The surface this nanobody covers takes in a helix and an extended stretch near the target's N-terminus, along with a strand from later in the chain. The target is a bacterial GIY-YIG domain-containing protein, possibly just one domain of it. All structures and binding outcomes here are computer predictions, not measurements.

Target: MHQIISRNNREWRTALQNQKGIYLITDTHSGQQYVGSAYGEEMIWGRWQAYVLTGHGGNEALKKLPFEYIKQHFQYSILEIADGKSSDKYIFERENWWKQALLTRTFGYNMN

Starting nanobody: QVQLQESGGGVVGPGGSLRLACAFSGRTSGIVITAWFRQTPGEERDFVAAILRSSSSTSYGDFVEGRFTITRDNAKNTVNLQMNFLKPEDTADYYCAALVSQRGGEFTDYWGQGTQVTVSS

The predicted pose of the binder on its target:
Amino acid sequence: MHQIISRNNREWRTALQNQKGIYLITDTHSGQQYVGSAYGEEMIWGRWQAYVLTGHGGNEALKKLPFEYIKQHFQYSILEIADGKSSDKYIFERENWWKQALLTRTFGYNMN
Amino acid sequence: QVQLQESGGGVVGPGGSLRLACAFSGRTSGIVITAWFRQTPGEERDFVAAILRSSSSTSYGDFVEGRFTITRDNAKNTVNLQMNFLKPEDTADYYCAALVSQRGGEFTDYWGQGTQVTVSS
Repeated sequence: MHQIISRNNREWRTALQNQKGIYLITDTHSGQQYVGSAYGEEMIWGRWQAYVLTGHGGNEALKKLPFEYIKQHFQYSILEIADGKSSDKYIFERENWWKQALLTRTFGYNMN
Repeated sequence: QVQLQESGGGVVGPGGSLRLACAFSGRTSGIVITAWFRQTPGEERDFVAAILRSSSSTSYGDFVEGRFTITRDNAKNTVNLQMNFLKPEDTADYYCAALVSQRGGEFTDYWGQGTQVTVSS
């Protein structure tokens, strides 16, 4: 199994380090989902590194979960990618759209 | 698990066009993103283009400058790279690769064997 993020894989880093986007976390045990965004200076690669390091990525709703629960049950995906020059406002609007579409404020981990 | 096979490479003159295809076989579930990379001898692989599994979102390396277009054909189970206005600098082996999500925030990648594109002056 390749550890793409934890081993700093060059190819996928160059593909993702300049891309903003909307990502999806699925708790495969509970079925709950979390919609998040990568914008500003972090990009998708930076956000995923934070999740690898901490399990929760700094997300308050996820900090309540044991690290081993996250390792066992969480899967990560991408819903949209956007050029790194895209405005943060555009990214926030897309994030809100996905939260609404997937009902993650009602049935998932999104607090707002 | 998933297997990738590139096709469509060849020799073309400057300003010409080629269409590369990446065909998937085996288990495609869990693919997050499919990308094209290219490599010249003695150099590292360079990012060319990517397309998400779940949407039409795409991204391109800076050197593409609007000349290439990545698309997905779900009926044929392929991801394609249309390359226009080819330059001698585009001469390389072109690889498709897929990033597959695993539990625990881990990913596995799968790579094709590559297809050669030669742009002769």

Numbering is sequential along each chain, with no antibody scheme. Each round makes its swaps in the parent sequence, the best nanobody so far, and is compared with it.

Q: What comes of S to R at position 54, L to A at position 99 and F to Y at position 107?

A: The modelled interaction gets weaker. In CDR2, R54 loses serine's hydrogen bond to the target's I78 backbone. In CDR3, the small A99 keeps target W12 but no longer reaches I4, while Y107 also leaves I4 and bonds to the target backbone at I5 and Y76. The swaps cannot be judged separately, and none is kept.

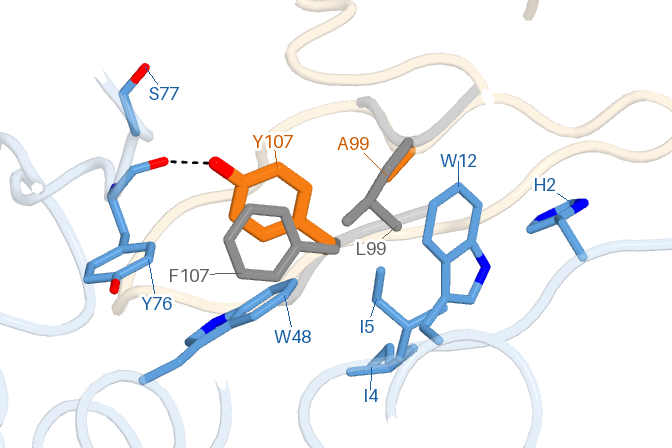
Positions 107 (F to Y) and 99 (L to A) near target I4, W12 and Y76, with old side chains gray, new ones orange and target residues blue. The close-ups each come from a single predicted structure, whose polar contacts are dashed; the text counts only contacts that most of the models share.

Q: How about A to L at position 35, in CDR1?

A: Predicted binding is much weaker. Both side chains touch target W12, but with leucine present, binder I33 loses that tryptophan and binder F47 loses target T14. The extra bulk probably crowds a close fit, so alanine stays.

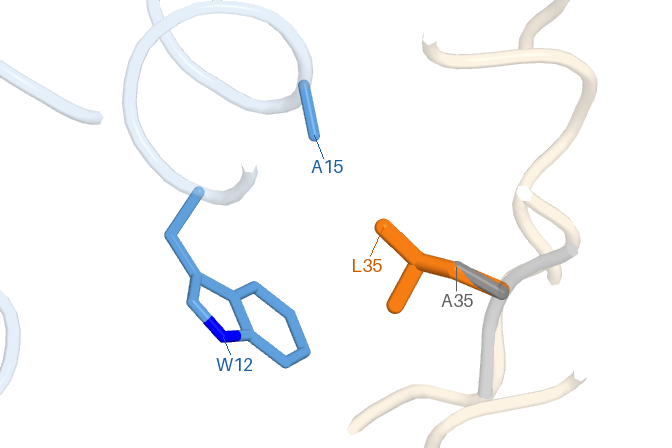
A to L at position 35, with target W12 and A15.

Q: What does V to A at position 32 do?

A: It weakens the modelled interaction. Valine in CDR1 rests against target S77 and I78, whereas alanine makes no lasting contact, presumably because it is too short. The swap is dropped.

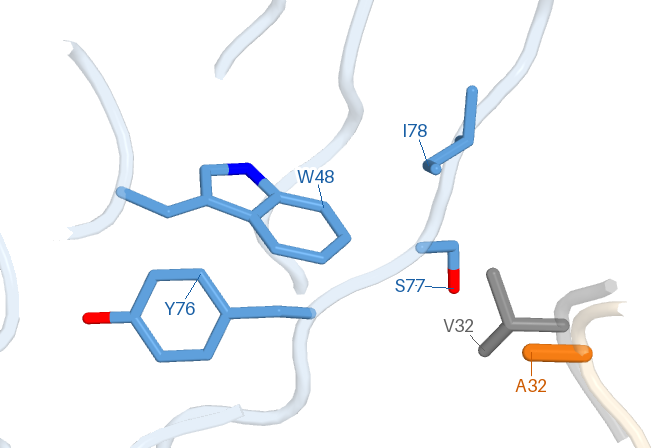
V to A at position 32, with target S77 and I78.

Q: Suppose we combine S to L at position 57, A to F at position 98 and D to I at position 109?

A: The modelled interaction becomes far weaker, and the nanobody cannot be placed reliably. Binder S57 normally hydrogen-bonds to the target's I81 backbone and D109 to W12, bonds that hydrocarbon side chains cannot make. F98 adds bulk where alanine only grazes W12. Any of these might be responsible, and all are discarded.

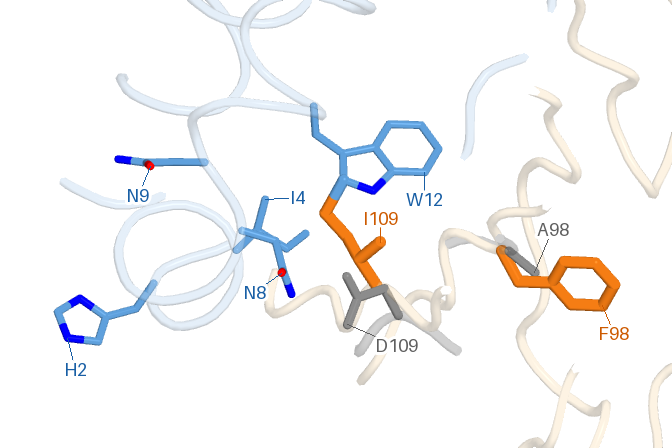
D to I at position 109 and A to F at position 98, with target I4 and W12.

Q: What about S to W at position 54, S to M at position 59 and D to Y at position 109?

A: Binding is predicted to weaken. M59 extends to target L16 and I81, and Y109 to S6, R7 and N9. However, the hydrogen bonds from position 54 to target I78 and from 109 to W12 vanish, and the framework loosens around target R10. The added contact apparently does not repay those losses, and the parent sequence stands.

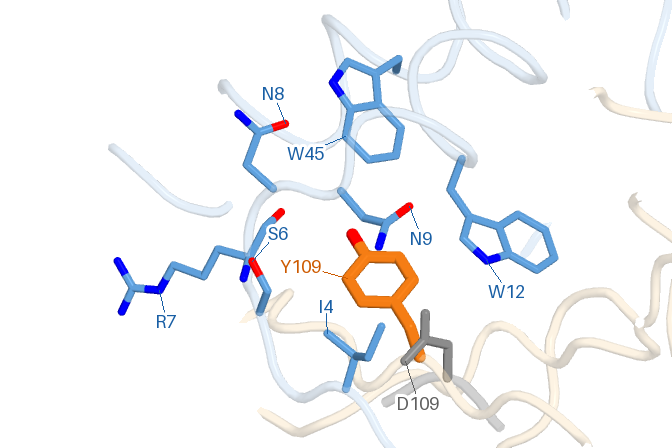
D to Y at position 109, with target I4, N9 and W12.

Q: Does T to D at position 108 matter?

A: The modelled interaction is essentially unchanged. Threonine skims the target's N-terminus, while aspartate touches M1 and hydrogen-bonds to the H2 backbone. A bond at a chain end may be worth little, and threonine remains.

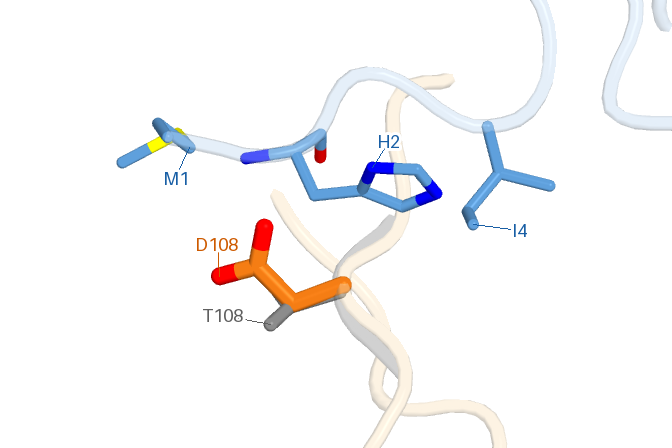
T to D at position 108, with target M1 and H2.

Q: And F to Y at position 107 on its own?

A: The modelled interaction weakens sharply. Phenylalanine lies against target I4, I5 and W48. Tyrosine leaves them, touching M1 and bonding to the Y76 backbone, while binder S101 loses its own bond to Y76 and binder V32 leaves the strand. The hydroxyl may pull the ring out of a nonpolar site. This swap does less harm in the first round's combination, so effects do not simply add. Phenylalanine stays.

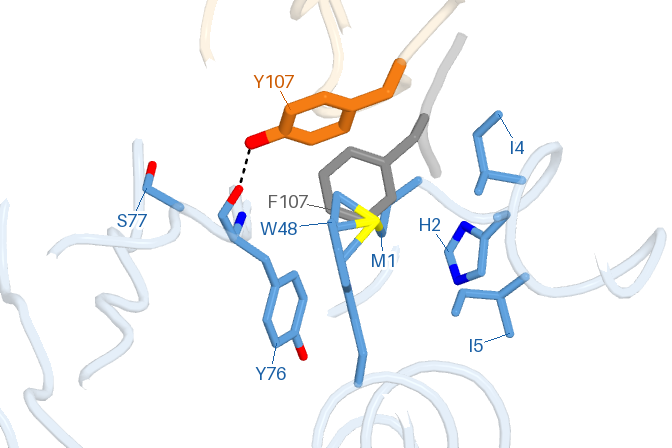
F to Y at position 107, with target I4, I5, W48 and Y76.

Q: What happens with V to W at position 32?

A: A weaker interaction is predicted. Tryptophan meets the same target S77 and I78 as valine, while binder L99, F107 and D109 lose target I4. With alanine also weaker, a medium size seems to suit this position, and valine is retained.

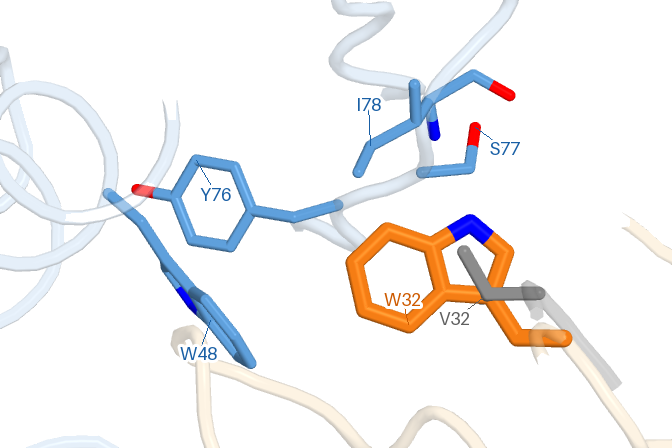
V to W at position 32, with target S77 and I78.

Q: How do S to R at position 54, S to D at position 101 and F to R at position 107 fare together?

A: They make the modelled interaction weaker. R54 finds no stable partner, and D101 loses serine's bond to the target's Y76 backbone. R107 makes backbone bonds and keeps target W48, but gives up the ring's packing with I4 and I5. Charge may suit these sites poorly, though no swap is isolated. None goes forward.

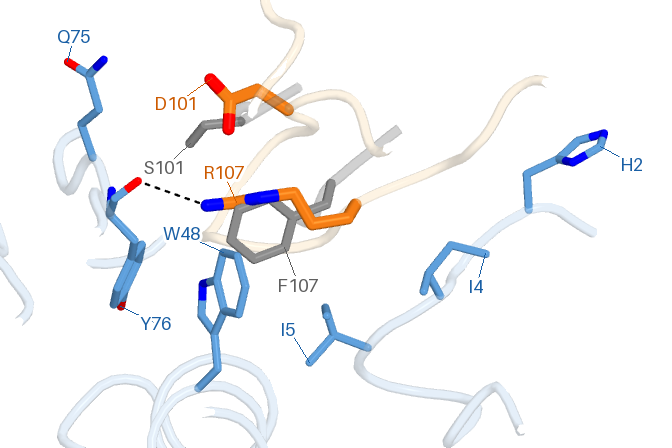
F to R at position 107 and S to D at position 101, with target W48 and Y76.

Q: What follows from G to L at position 105, in CDR3?

A: The modelled interaction gets stronger. Glycine, having no side chain, only brushes the target. Leucine settles among target I25, Y51, I70, F74 and Y76, and its backbone hydrogen-bonds to W48 and F74. Filling this largely hydrophobic pocket probably explains the gain, although binder E106 also acquires a salt bridge to target K71. This becomes the parent sequence.

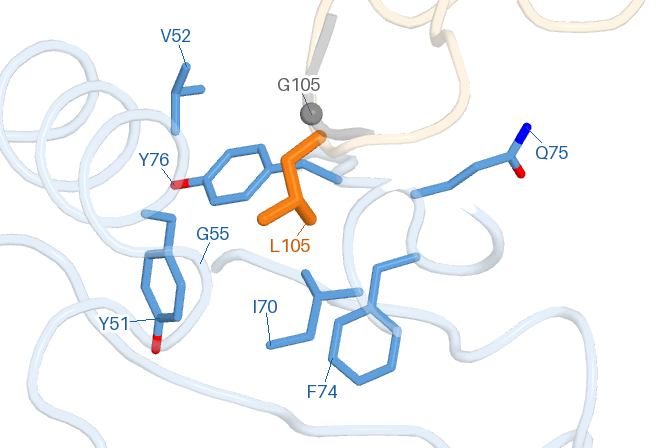
G to L at position 105, with target Y51, I70, F74 and Y76.

Q: What of V to N at position 32, L to I at position 52 and R to P at position 103?

A: Predicted binding strengthens. N32, similar in size to valine, keeps its contacts and adds a hydrogen bond to the target's I78 backbone. I52 trades target E80 for L79. P103 gives up arginine's contacts with target T28 and Q72, retains Q75 and may stiffen the loop. Binder S101 also gains a bond to target S77. No single swap can take the credit, and all three enter the parent sequence.

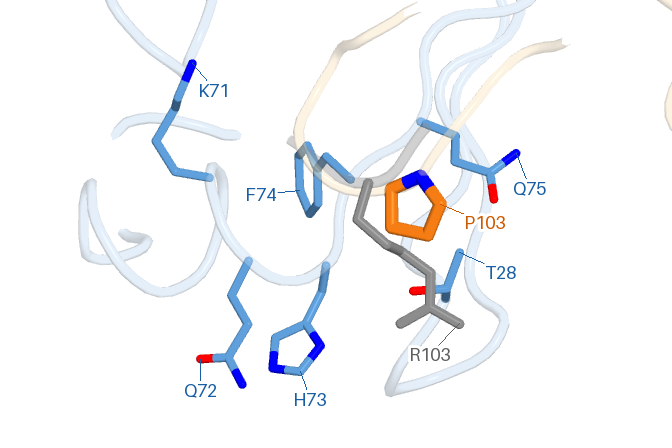
R to P at position 103, with target T28, Q72 and Q75.

Q: Does Y to H at position 110 change anything?

A: The prediction hardly moves. Tyrosine leans on target H2 and histidine makes no persistent contact, suggesting that this contact contributes little. Tyrosine stays.

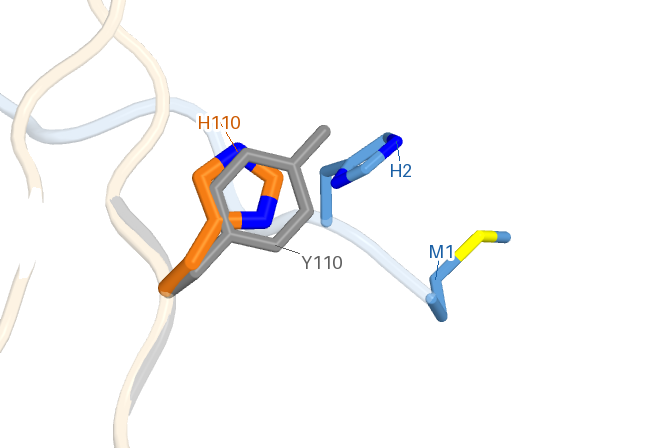
Y to H at position 110, with target M1 and H2.

Q: What if we make L to W at position 99, Q to H at position 102 and E to L at position 106?

A: The modelled interaction is much weaker, with no dependable binding arrangement. In the parent sequence, L99 sits against target I5 and W12, Q102 skims F74 and Q75, and E106 touches I4. Tryptophan might be too large for leucine's space, but there are no new contacts to confirm it. The swaps are set aside.

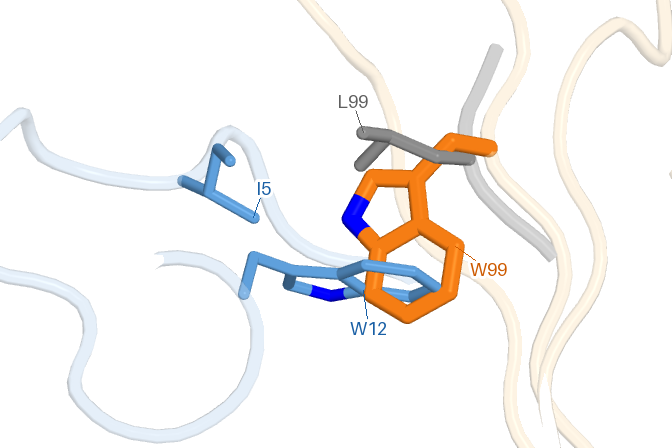
L to W at position 99, overlaid on the parent sequence's pose, with target I5 and W12.

Q: Where do I to T at position 33, S to N at position 54 and S to H at position 57 lead?

A: To far weaker predicted binding. The smaller, polar T33 loses target L16 and scarcely reaches W12. N54 and H57 lose the serines' bonds to the target backbone at L79 and I81, and binder D46 loses its salt bridge to target R10. Several anchors go at once, so the blame cannot be divided. The parent sequence holds.

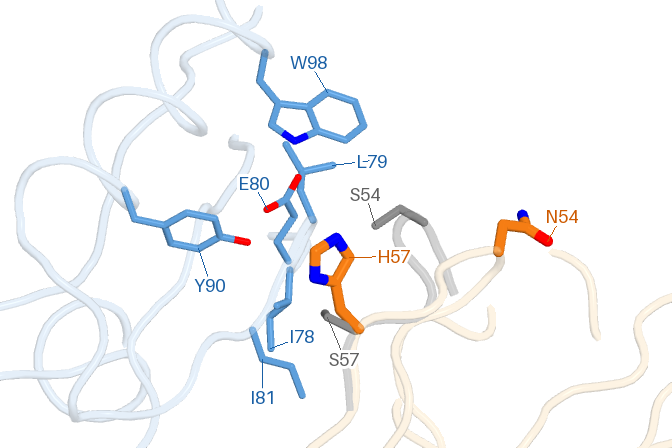
S to H at position 57 and S to N at position 54, with target L79, E80 and I81.

Q: How does L to F at position 105 compare?

A: Modelled binding stays about level. Phenylalanine keeps leucine's backbone bonds and spreads further, to target I25, I70 and Y76. Either hydrophobic side chain seems to fill the pocket adequately, and leucine remains.

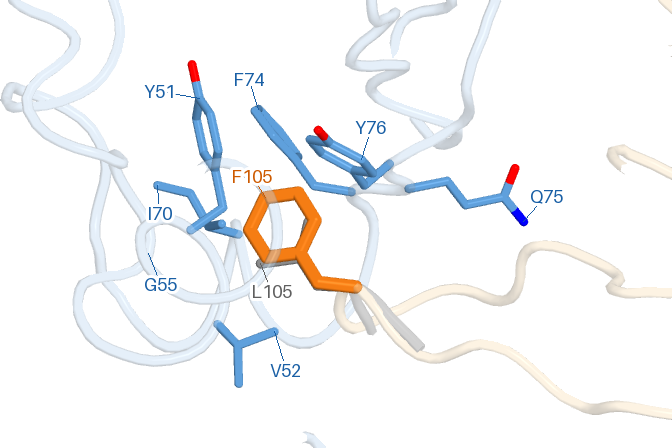
L to F at position 105, with target Y51, I70, F74 and Y76.

Q: What is the effect of E to V at position 106?

A: There is no appreciable change in the modelled interaction. Both residues touch target I4, so the charge appears dispensable. Glutamate is left in place.

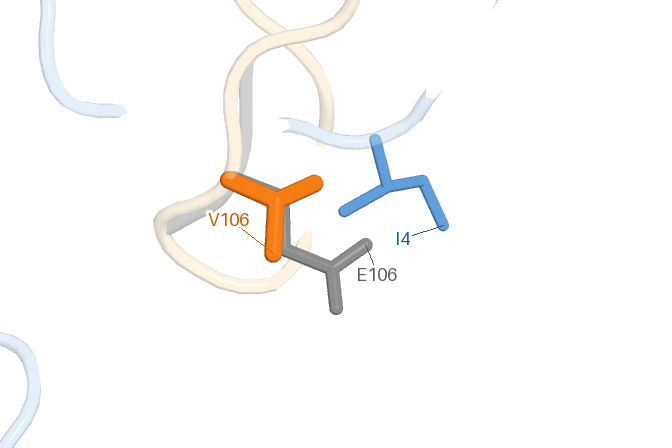
E to V at position 106, with target I4.

The best design overall carries N32, I52, P103 and L105. Its interface is confidently modelled, and its predicted binding is much stronger than at the start.

Final nanobody: QVQLQESGGGVVGPGGSLRLACAFSGRTSGINITAWFRQTPGEERDFVAAIIRSSSSTSYGDFVEGRFTITRDNAKNTVNLQMNFLKPEDTADYYCAALVSQPGLEFTDYWGQGTQVTVSS

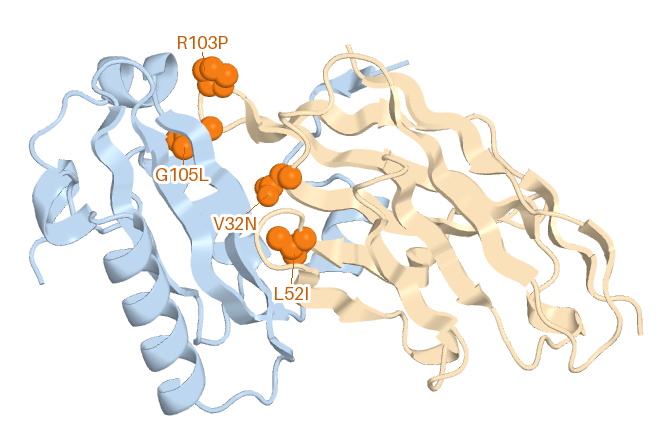
The final complex, with the target pale blue, the binder pale orange and side chains that differ from the start as orange spheres.

So what does this target want? The predictions favor a hydrophobic side chain, leucine or phenylalanine, at binder position 105, beside target Y51 and F74. They favor phenylalanine over tyrosine at 107, against target I5 and W48. Around target W12 they favor a small A35, with I33, L99 and D109 retained, while framework E44 and D46 pair with target R10.

Along the target strand from Y76 to I81, the favored design offers compact hydrogen-bonding side chains: N32 and serines at 54, 57 and 101. The evidence for these, as for I33, I52, L99, P103 and D109, comes from combined swaps. Positions 106, 108 and 110 tolerate the changes tried. The predictions argue against crowding W12, against very small or very large residues at 32, and against trading those serines for bulky or charged side chains.